A heavy-chain and light-chain interface on a PadR-family regulator, examined substitution by substitution

The target is a putative transcriptional regulator of the PadR family, a group of proteins that typically bind DNA through a winged-helix domain. The sequence used here may be only one domain of it.

Target sequence: MGMNDRGESLSPAGALPLLILRVLQSESLHGYAIAQRIHLLSREVLAVEEGLLYPTLQKMLRKGWVEAEWGISETNRKVRFYRLTRPGRAHLDQELASYGRITKAIQEVLRTA

The binder is an antibody Fv, a heavy-chain variable domain paired with a light-chain variable domain.

Starting binder, heavy-chain then light-chain: VH: QVQLVQSGAEVKKPGSSVKVSCKASGGNFRDLSISWVRQAPGQGLEWMGWIIPKNGIRNYAQKFQGRVIITADESSNTAYMELNSLKSEDTAVYYCAKILITEEDLLRGVGTDALDIWGQGTMVTVSS VL: DIVLTQTPLSLPVSLGDQASISCRSSQSVVDFFGTTYFHWYLQKPGQSPKLLIYKVSNRFSGVPDRFSGSGSGTDFTLKISRVEAEDLGVYFCSQDSDPTPITFGAGTKLELK

Both the structures and the binding outcomes described here are computational predictions; nothing has been measured. Residues are numbered sequentially along each chain, not by an antibody scheme.

The site on the target has two parts. Helices contribute Tyr32, Glu50, Tyr54 and Gln58. Strands contribute a run from Glu69 to Ile72, another from Asn76 to Arg80, and Tyr82. It therefore offers greasy and aromatic surface at Trp70 and Ile72, positive charge at Arg77, Lys78 and Arg80, and negative charge at Glu50 and Glu69.

In the starting model, CDR-H2 of the heavy-chain lies on the strands. Its Trp50, Ile52 and Ile57 cover target Ile72, Trp70, Gly71 and Lys78, while the side chain of Asn55 hydrogen-bonds to Glu69 and to the backbone of Trp70. CDR-H3 reaches both parts: heavy-chain Arg108 forms a salt bridge with target Glu50, and Gly109 and Gly111 pair backbone to backbone with Arg80 and Lys78. The light-chain places Phe32 and Phe33 by the helices and Asp96 against Arg77. This starting binder is the first reference.

The first mutant carries light-chain p.Asp96Glu. In CDR-L3, Asp96 forms a salt bridge with target Arg77 and also a hydrogen bond to it through its own backbone. Regarding the target, the p.Asp96Glu variant is predicted to be about as good a binder as the reference, which stays in place. Glu96 keeps both interactions and adds packing on Arg77. The likely reason for the tie is that the negative charge is preserved.

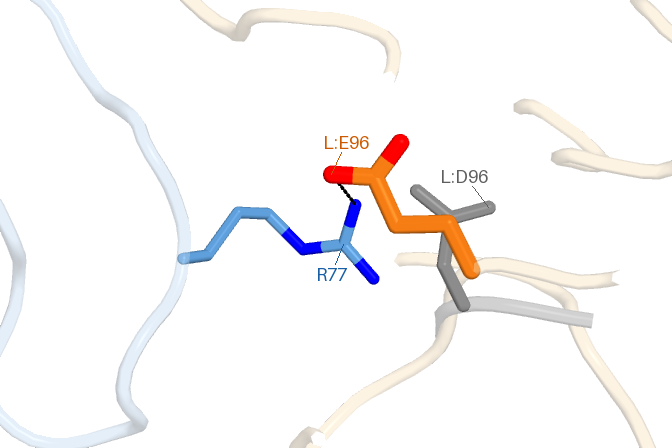
Close-up of light-chain p.Asp96Glu with target Arg77; the old side chain is gray, the new one orange and the target blue. Only one of the repeated predictions is pictured each time, with dashes for its possible hydrogen bonds; the text counts only contacts that most of the models share.

The next mutant combines heavy-chain p.Arg108Gln + light-chain p.Phe33Ile + light-chain p.Asp96Glu. Arg108 pairs with target Glu50, Phe33 packs on target Tyr32, Glu50 and Tyr54, and Asp96 holds Arg77. For this triple variant, we'd expect binding to be roughly on par with the reference's, so the reference is retained. The model does not place the new side chains reliably. A gain at one position could be hiding a loss at another, and the individual effects cannot be separated.

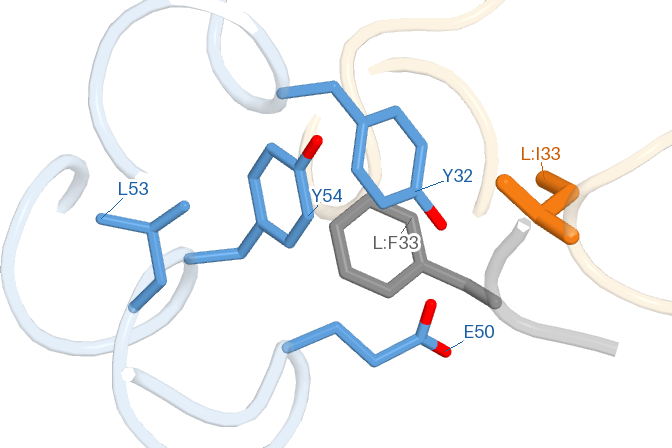
Close-up of light-chain p.Phe33Ile with target Tyr32, Glu50, Leu53 and Tyr54.

Another triple mutant follows: heavy-chain p.Leu107Ile + heavy-chain p.Gly111Asp + light-chain p.Ser97Asn. Leu107 packs on target Gln58. Gly111 uses its backbone to bond with Arg77 and Lys78, and Ser97 uses its backbone to bond with Arg77. Together these substitutions may render the binder, relative to the reference, less potent at binding the target, by prediction, and they are not carried forward. The new contacts are unresolved. Added side-chain bulk where glycine worked through its backbone is one possible cause, but no single change can be blamed.

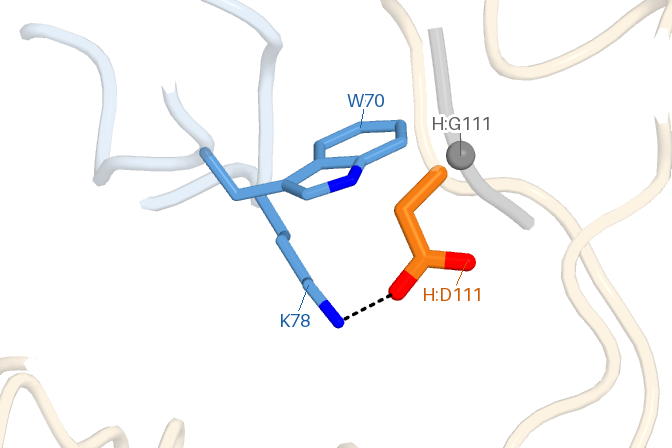
Close-up of heavy-chain p.Gly111Asp with target Trp70 and Lys78.

Heavy-chain p.Arg108Thr tests the CDR-H3 salt bridge to target Glu50 on its own. As long as p.Arg108Thr is included, the binder is predicted to underperform the reference, and Arg108 is kept. The pose of Thr108 is uncertain, but threonine is short and uncharged, so it cannot replace the salt bridge. That probably accounts for the loss, although the earlier combination with glutamine here held level, so the charge may not be indispensable in every context.

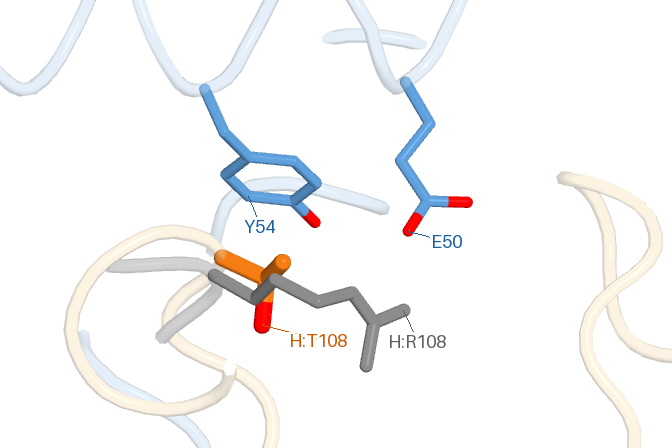
Close-up of heavy-chain p.Arg108Thr with target Glu50 and Tyr54.

Heavy-chain p.Leu106Ile changes a neighboring CDR-H3 residue. Leu106 packs on target Trp70 and makes a backbone hydrogen bond to Arg80. Binding after p.Leu106Ile is predicted to be stronger, and this mutant becomes the new reference. Ile106 keeps the backbone bond to Arg80 but no longer packs on Trp70. The listed contacts therefore do not explain the gain.

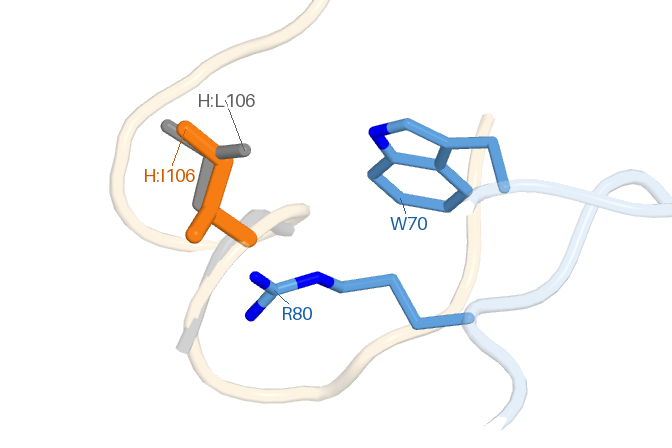
Close-up of heavy-chain p.Leu106Ile with target Trp70 and Arg80.

Heavy-chain p.Ile52Gln falls in CDR-H2, where Ile52 packs on target Trp70, Gly71 and Lys78. Regarding the target, the p.Ile52Gln variant is predicted to be a far worse binder than the reference, and Ile52 stays. The model gives no dependable position for Gln52. The probable reason is polarity: glutamine brings an amide that wants hydrogen-bonding partners to a place where isoleucine offers a greasy surface to Trp70.

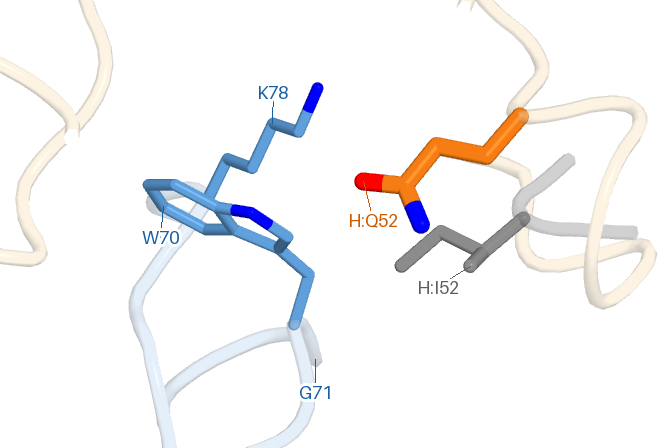
Close-up of heavy-chain p.Ile52Gln with target Trp70, Gly71 and Lys78.

Heavy-chain p.Leu107Ser returns to the CDR-H3 residue that packs on target Gln58. For the p.Leu107Ser variant, we'd expect binding to be about on par with the reference's, and the reference is unchanged. Ser107 still touches Gln58, while heavy-chain Asn59 loses its packing on target Asn76. A small polar residue probably suffices because its partner, glutamine, is itself polar.

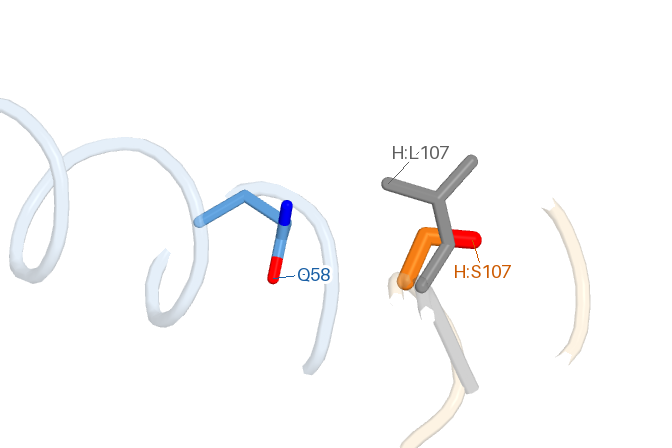
Close-up of heavy-chain p.Leu107Ser with target Gln58.

Light-chain p.Ser97Gly is in CDR-L3. In the current reference, Ser97 makes only slight contact with target Arg77. The p.Ser97Gly substitution may render the binder, relative to the reference, more potent at binding the target, according to the prediction, and it is carried forward. Gly97 now makes a backbone hydrogen bond to Arg77. In exchange, light-chain Asp98 loses packing on Thr75 and Arg77, and light-chain Pro99 loses packing on Thr75. Glycine's lack of a side chain may let the backbone settle more favorably against Arg77.

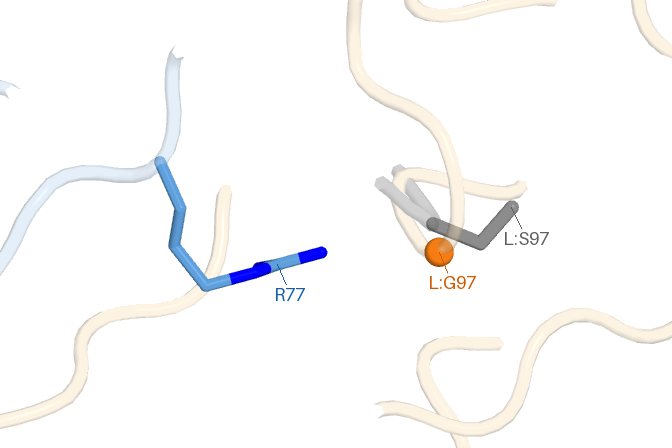
Close-up of light-chain p.Ser97Gly with target Arg77.

Light-chain p.Asp96Glu is now tried again, in the changed reference. Asp96 still has its salt bridge and backbone hydrogen bond to target Arg77. As long as p.Asp96Glu is included, the binder is predicted to underperform this reference, so Asp96 remains. Glu96 retains both bonds and adds packing on Arg77, just as before. The contacts do not show why the longer side chain is less welcome here; the surroundings have changed, and its effect appears to depend on them.

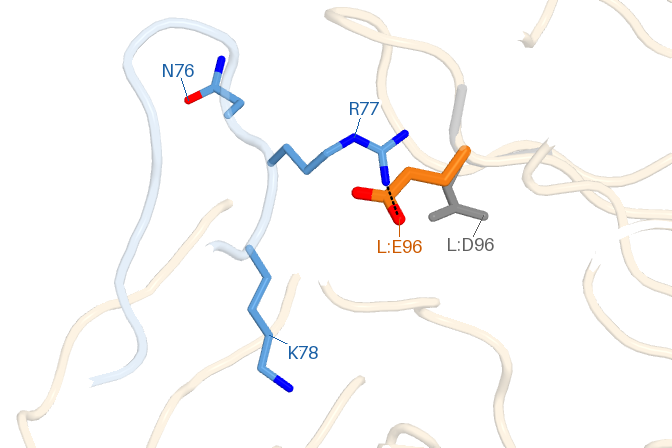
Close-up of light-chain p.Asp96Glu with target Asn76, Arg77 and Lys78.

Heavy-chain p.Ile57Leu alters the CDR-H2 residue that packs on target Ile72. Binding after p.Ile57Leu is predicted to be weaker, and Ile57 is kept. Leu57 reaches both Gly71 and Ile72, but heavy-chain Ile52 loses Gly71 and heavy-chain Asn59 loses Ile72. Leucine is equally greasy but differently branched, so its shape probably displaces neighboring contacts.

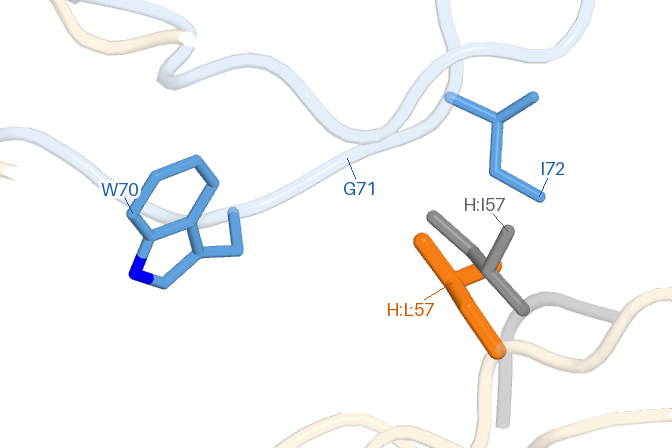
Close-up of heavy-chain p.Ile57Leu with target Trp70, Gly71 and Ile72.

Light-chain p.Pro99Asp replaces a CDR-L3 proline that has no lasting contact with the target in the current reference. Regarding the target, the p.Pro99Asp variant is predicted to be a far worse binder than the reference, and Pro99 stays. Asp99 gains packing on Thr75 and a backbone-to-backbone hydrogen bond with it, and heavy-chain Ile101 gains packing on Lys78, while heavy-chain Gly111 loses its backbone bond to Arg77. These exchanges do not account for so large a drop. Losing proline's rigidity may contribute.

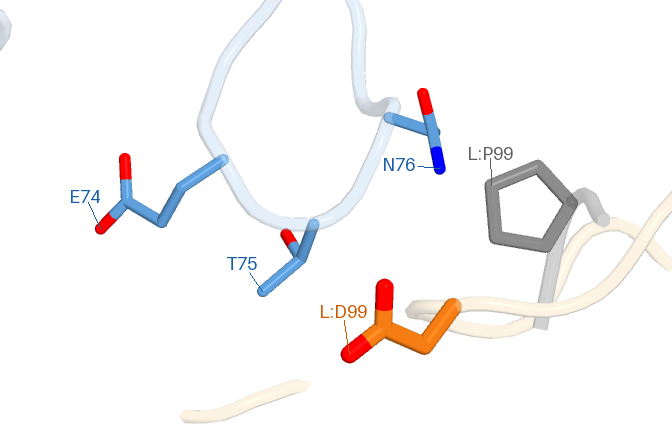
Close-up of light-chain p.Pro99Asp with target Glu74, Thr75 and Asn76, the old binder laid onto the new pose.

The next mutant joins heavy-chain p.Leu107Glu + light-chain p.Phe32Tyr + light-chain p.Phe33Ala. Leu107 packs on target Gln58, light-chain Phe32 on target Tyr32, and light-chain Phe33 on target Tyr32 and Glu50. For this triple variant, we'd expect binding to be stronger than the reference's, and all three substitutions are carried forward. Glu107 still packs on Gln58 and light-chain Tyr32 still packs on target Tyr32, whereas Ala33 only grazes Glu50. More polar side chains may suit this helical edge, but the gain cannot be assigned to any one change.

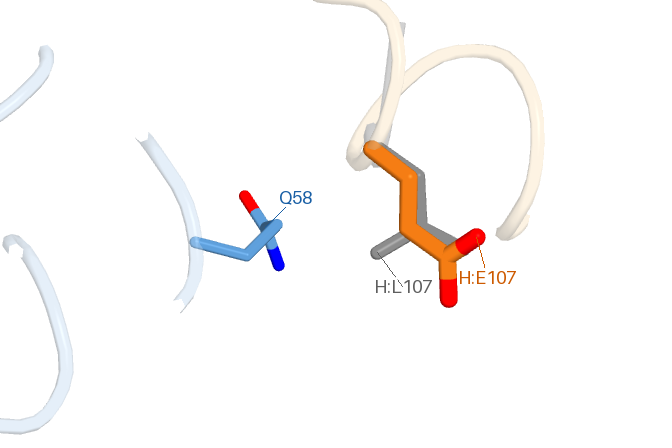
Close-up of heavy-chain p.Leu107Glu with target Gln58.

Heavy-chain p.Ile57Val revisits the CDR-H2 contact with target Ile72. The p.Ile57Val substitution may render the binder, relative to the reference, about equally potent at binding the target, as modelled, and the reference stands. Val57 still packs on Ile72. Valine is slightly smaller but branches at the same point as isoleucine, which probably explains the tolerance.

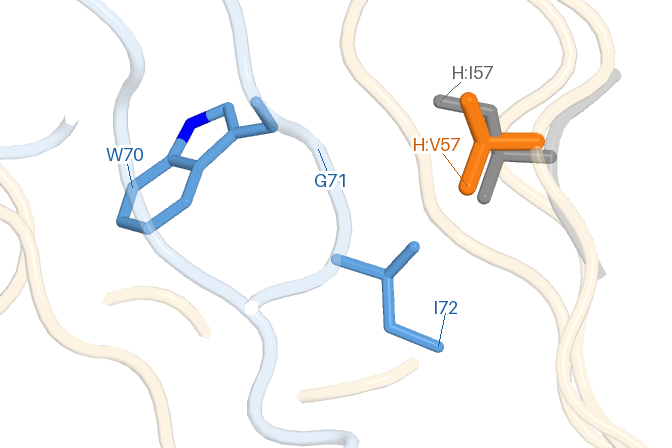
Close-up of heavy-chain p.Ile57Val with target Trp70, Gly71 and Ile72.

A further triple mutant contains heavy-chain p.Ile106Leu + heavy-chain p.Arg108Gln + light-chain p.Tyr32Phe. Ile106 has its backbone bond to target Arg80, Arg108 its salt bridge to Glu50, and light-chain Tyr32 its packing on target Tyr32. As long as these three are included, the binder is predicted to fall far behind the reference, which is kept. Leu106 packs on Trp70 and Arg80 and keeps the backbone bond, and heavy-chain Lys54 gains packing on Glu69. However, Gln108 only brushes Tyr54, and light-chain Phe32 has no stable contact. The lost salt bridge is a plausible contributor, but the shares remain unknown.

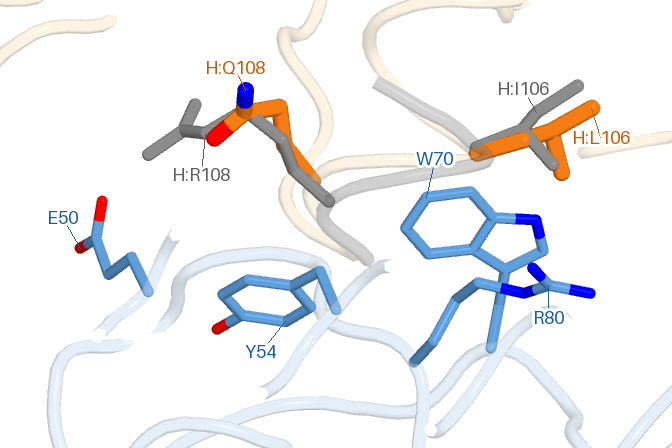
Close-up of heavy-chain p.Ile106Leu + p.Arg108Gln with target Glu50, Tyr54, Trp70 and Arg80.

Heavy-chain p.Ile57Thr puts a partly polar residue against target Ile72. Binding after p.Ile57Thr is predicted to be about the same, and Ile57 is retained. Thr57 still packs on Ile72, and heavy-chain Asn55 gains packing on Glu69. Threonine shares the branching of isoleucine and valine, and its methyl group can still meet a greasy neighbor.

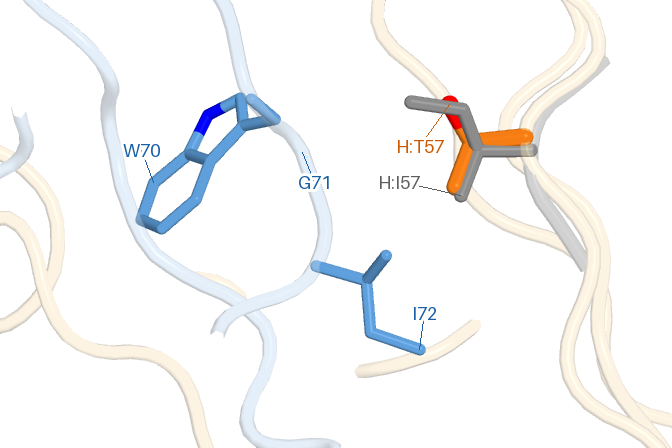
Close-up of heavy-chain p.Ile57Thr with target Trp70, Gly71 and Ile72.

The best design overall is therefore the last reference, carrying heavy-chain p.Leu106Ile + p.Leu107Glu and light-chain p.Phe32Tyr + p.Phe33Ala + p.Ser97Gly. It is predicted to bind far better than the starting binder, though its modelled interface is only moderately certain.

Best design, heavy-chain then light-chain: VH: QVQLVQSGAEVKKPGSSVKVSCKASGGNFRDLSISWVRQAPGQGLEWMGWIIPKNGIRNYAQKFQGRVIITADESSNTAYMELNSLKSEDTAVYYCAKILITEEDIERGVGTDALDIWGQGTMVTVSS VL: DIVLTQTPLSLPVSLGDQASISCRSSQSVVDYAGTTYFHWYLQKPGQSPKLLIYKVSNRFSGVPDRFSGSGSGTDFTLKISRVEAEDLGVYFCSQDGDPTPITFGAGTKLELK

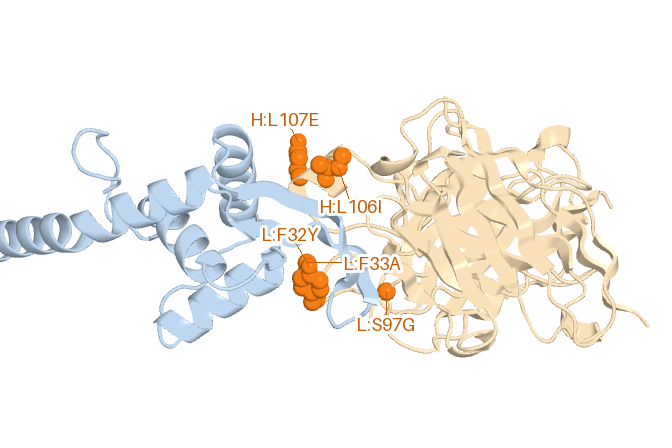
The whole complex of the best design, target pale blue and binder pale orange, with the side chains that differ from the start as orange spheres.

For this target, the predictions favor a greasy CDR-H2 over the strands. Heavy-chain position 52 calls for a hydrophobic side chain against Trp70, and glutamine is best avoided. Position 57 accepts isoleucine, valine or threonine over Ile72, but not leucine. In CDR-H3, isoleucine is preferred to leucine at 106, for reasons the contacts leave open. Position 107 tolerates serine beside Gln58 and may welcome glutamate, although glutamate was tested only in company. Arginine at 108, opposite Glu50, is the safer choice: threonine weakens predicted binding, while glutamine appears only in combinations with mixed results.

In the light-chain, position 96 needs a negative charge facing Arg77, with aspartate the more dependable form. Glycine suits 97, and proline should stay at 99 even without a lasting contact of its own. Tyrosine at 32 and alanine at 33 belong to a favorable combination, but their separate worth is unproven. More contacts do not by themselves mean a better predicted binder: isoleucine at 106 gains while losing one, and aspartate at 99 fails while adding some.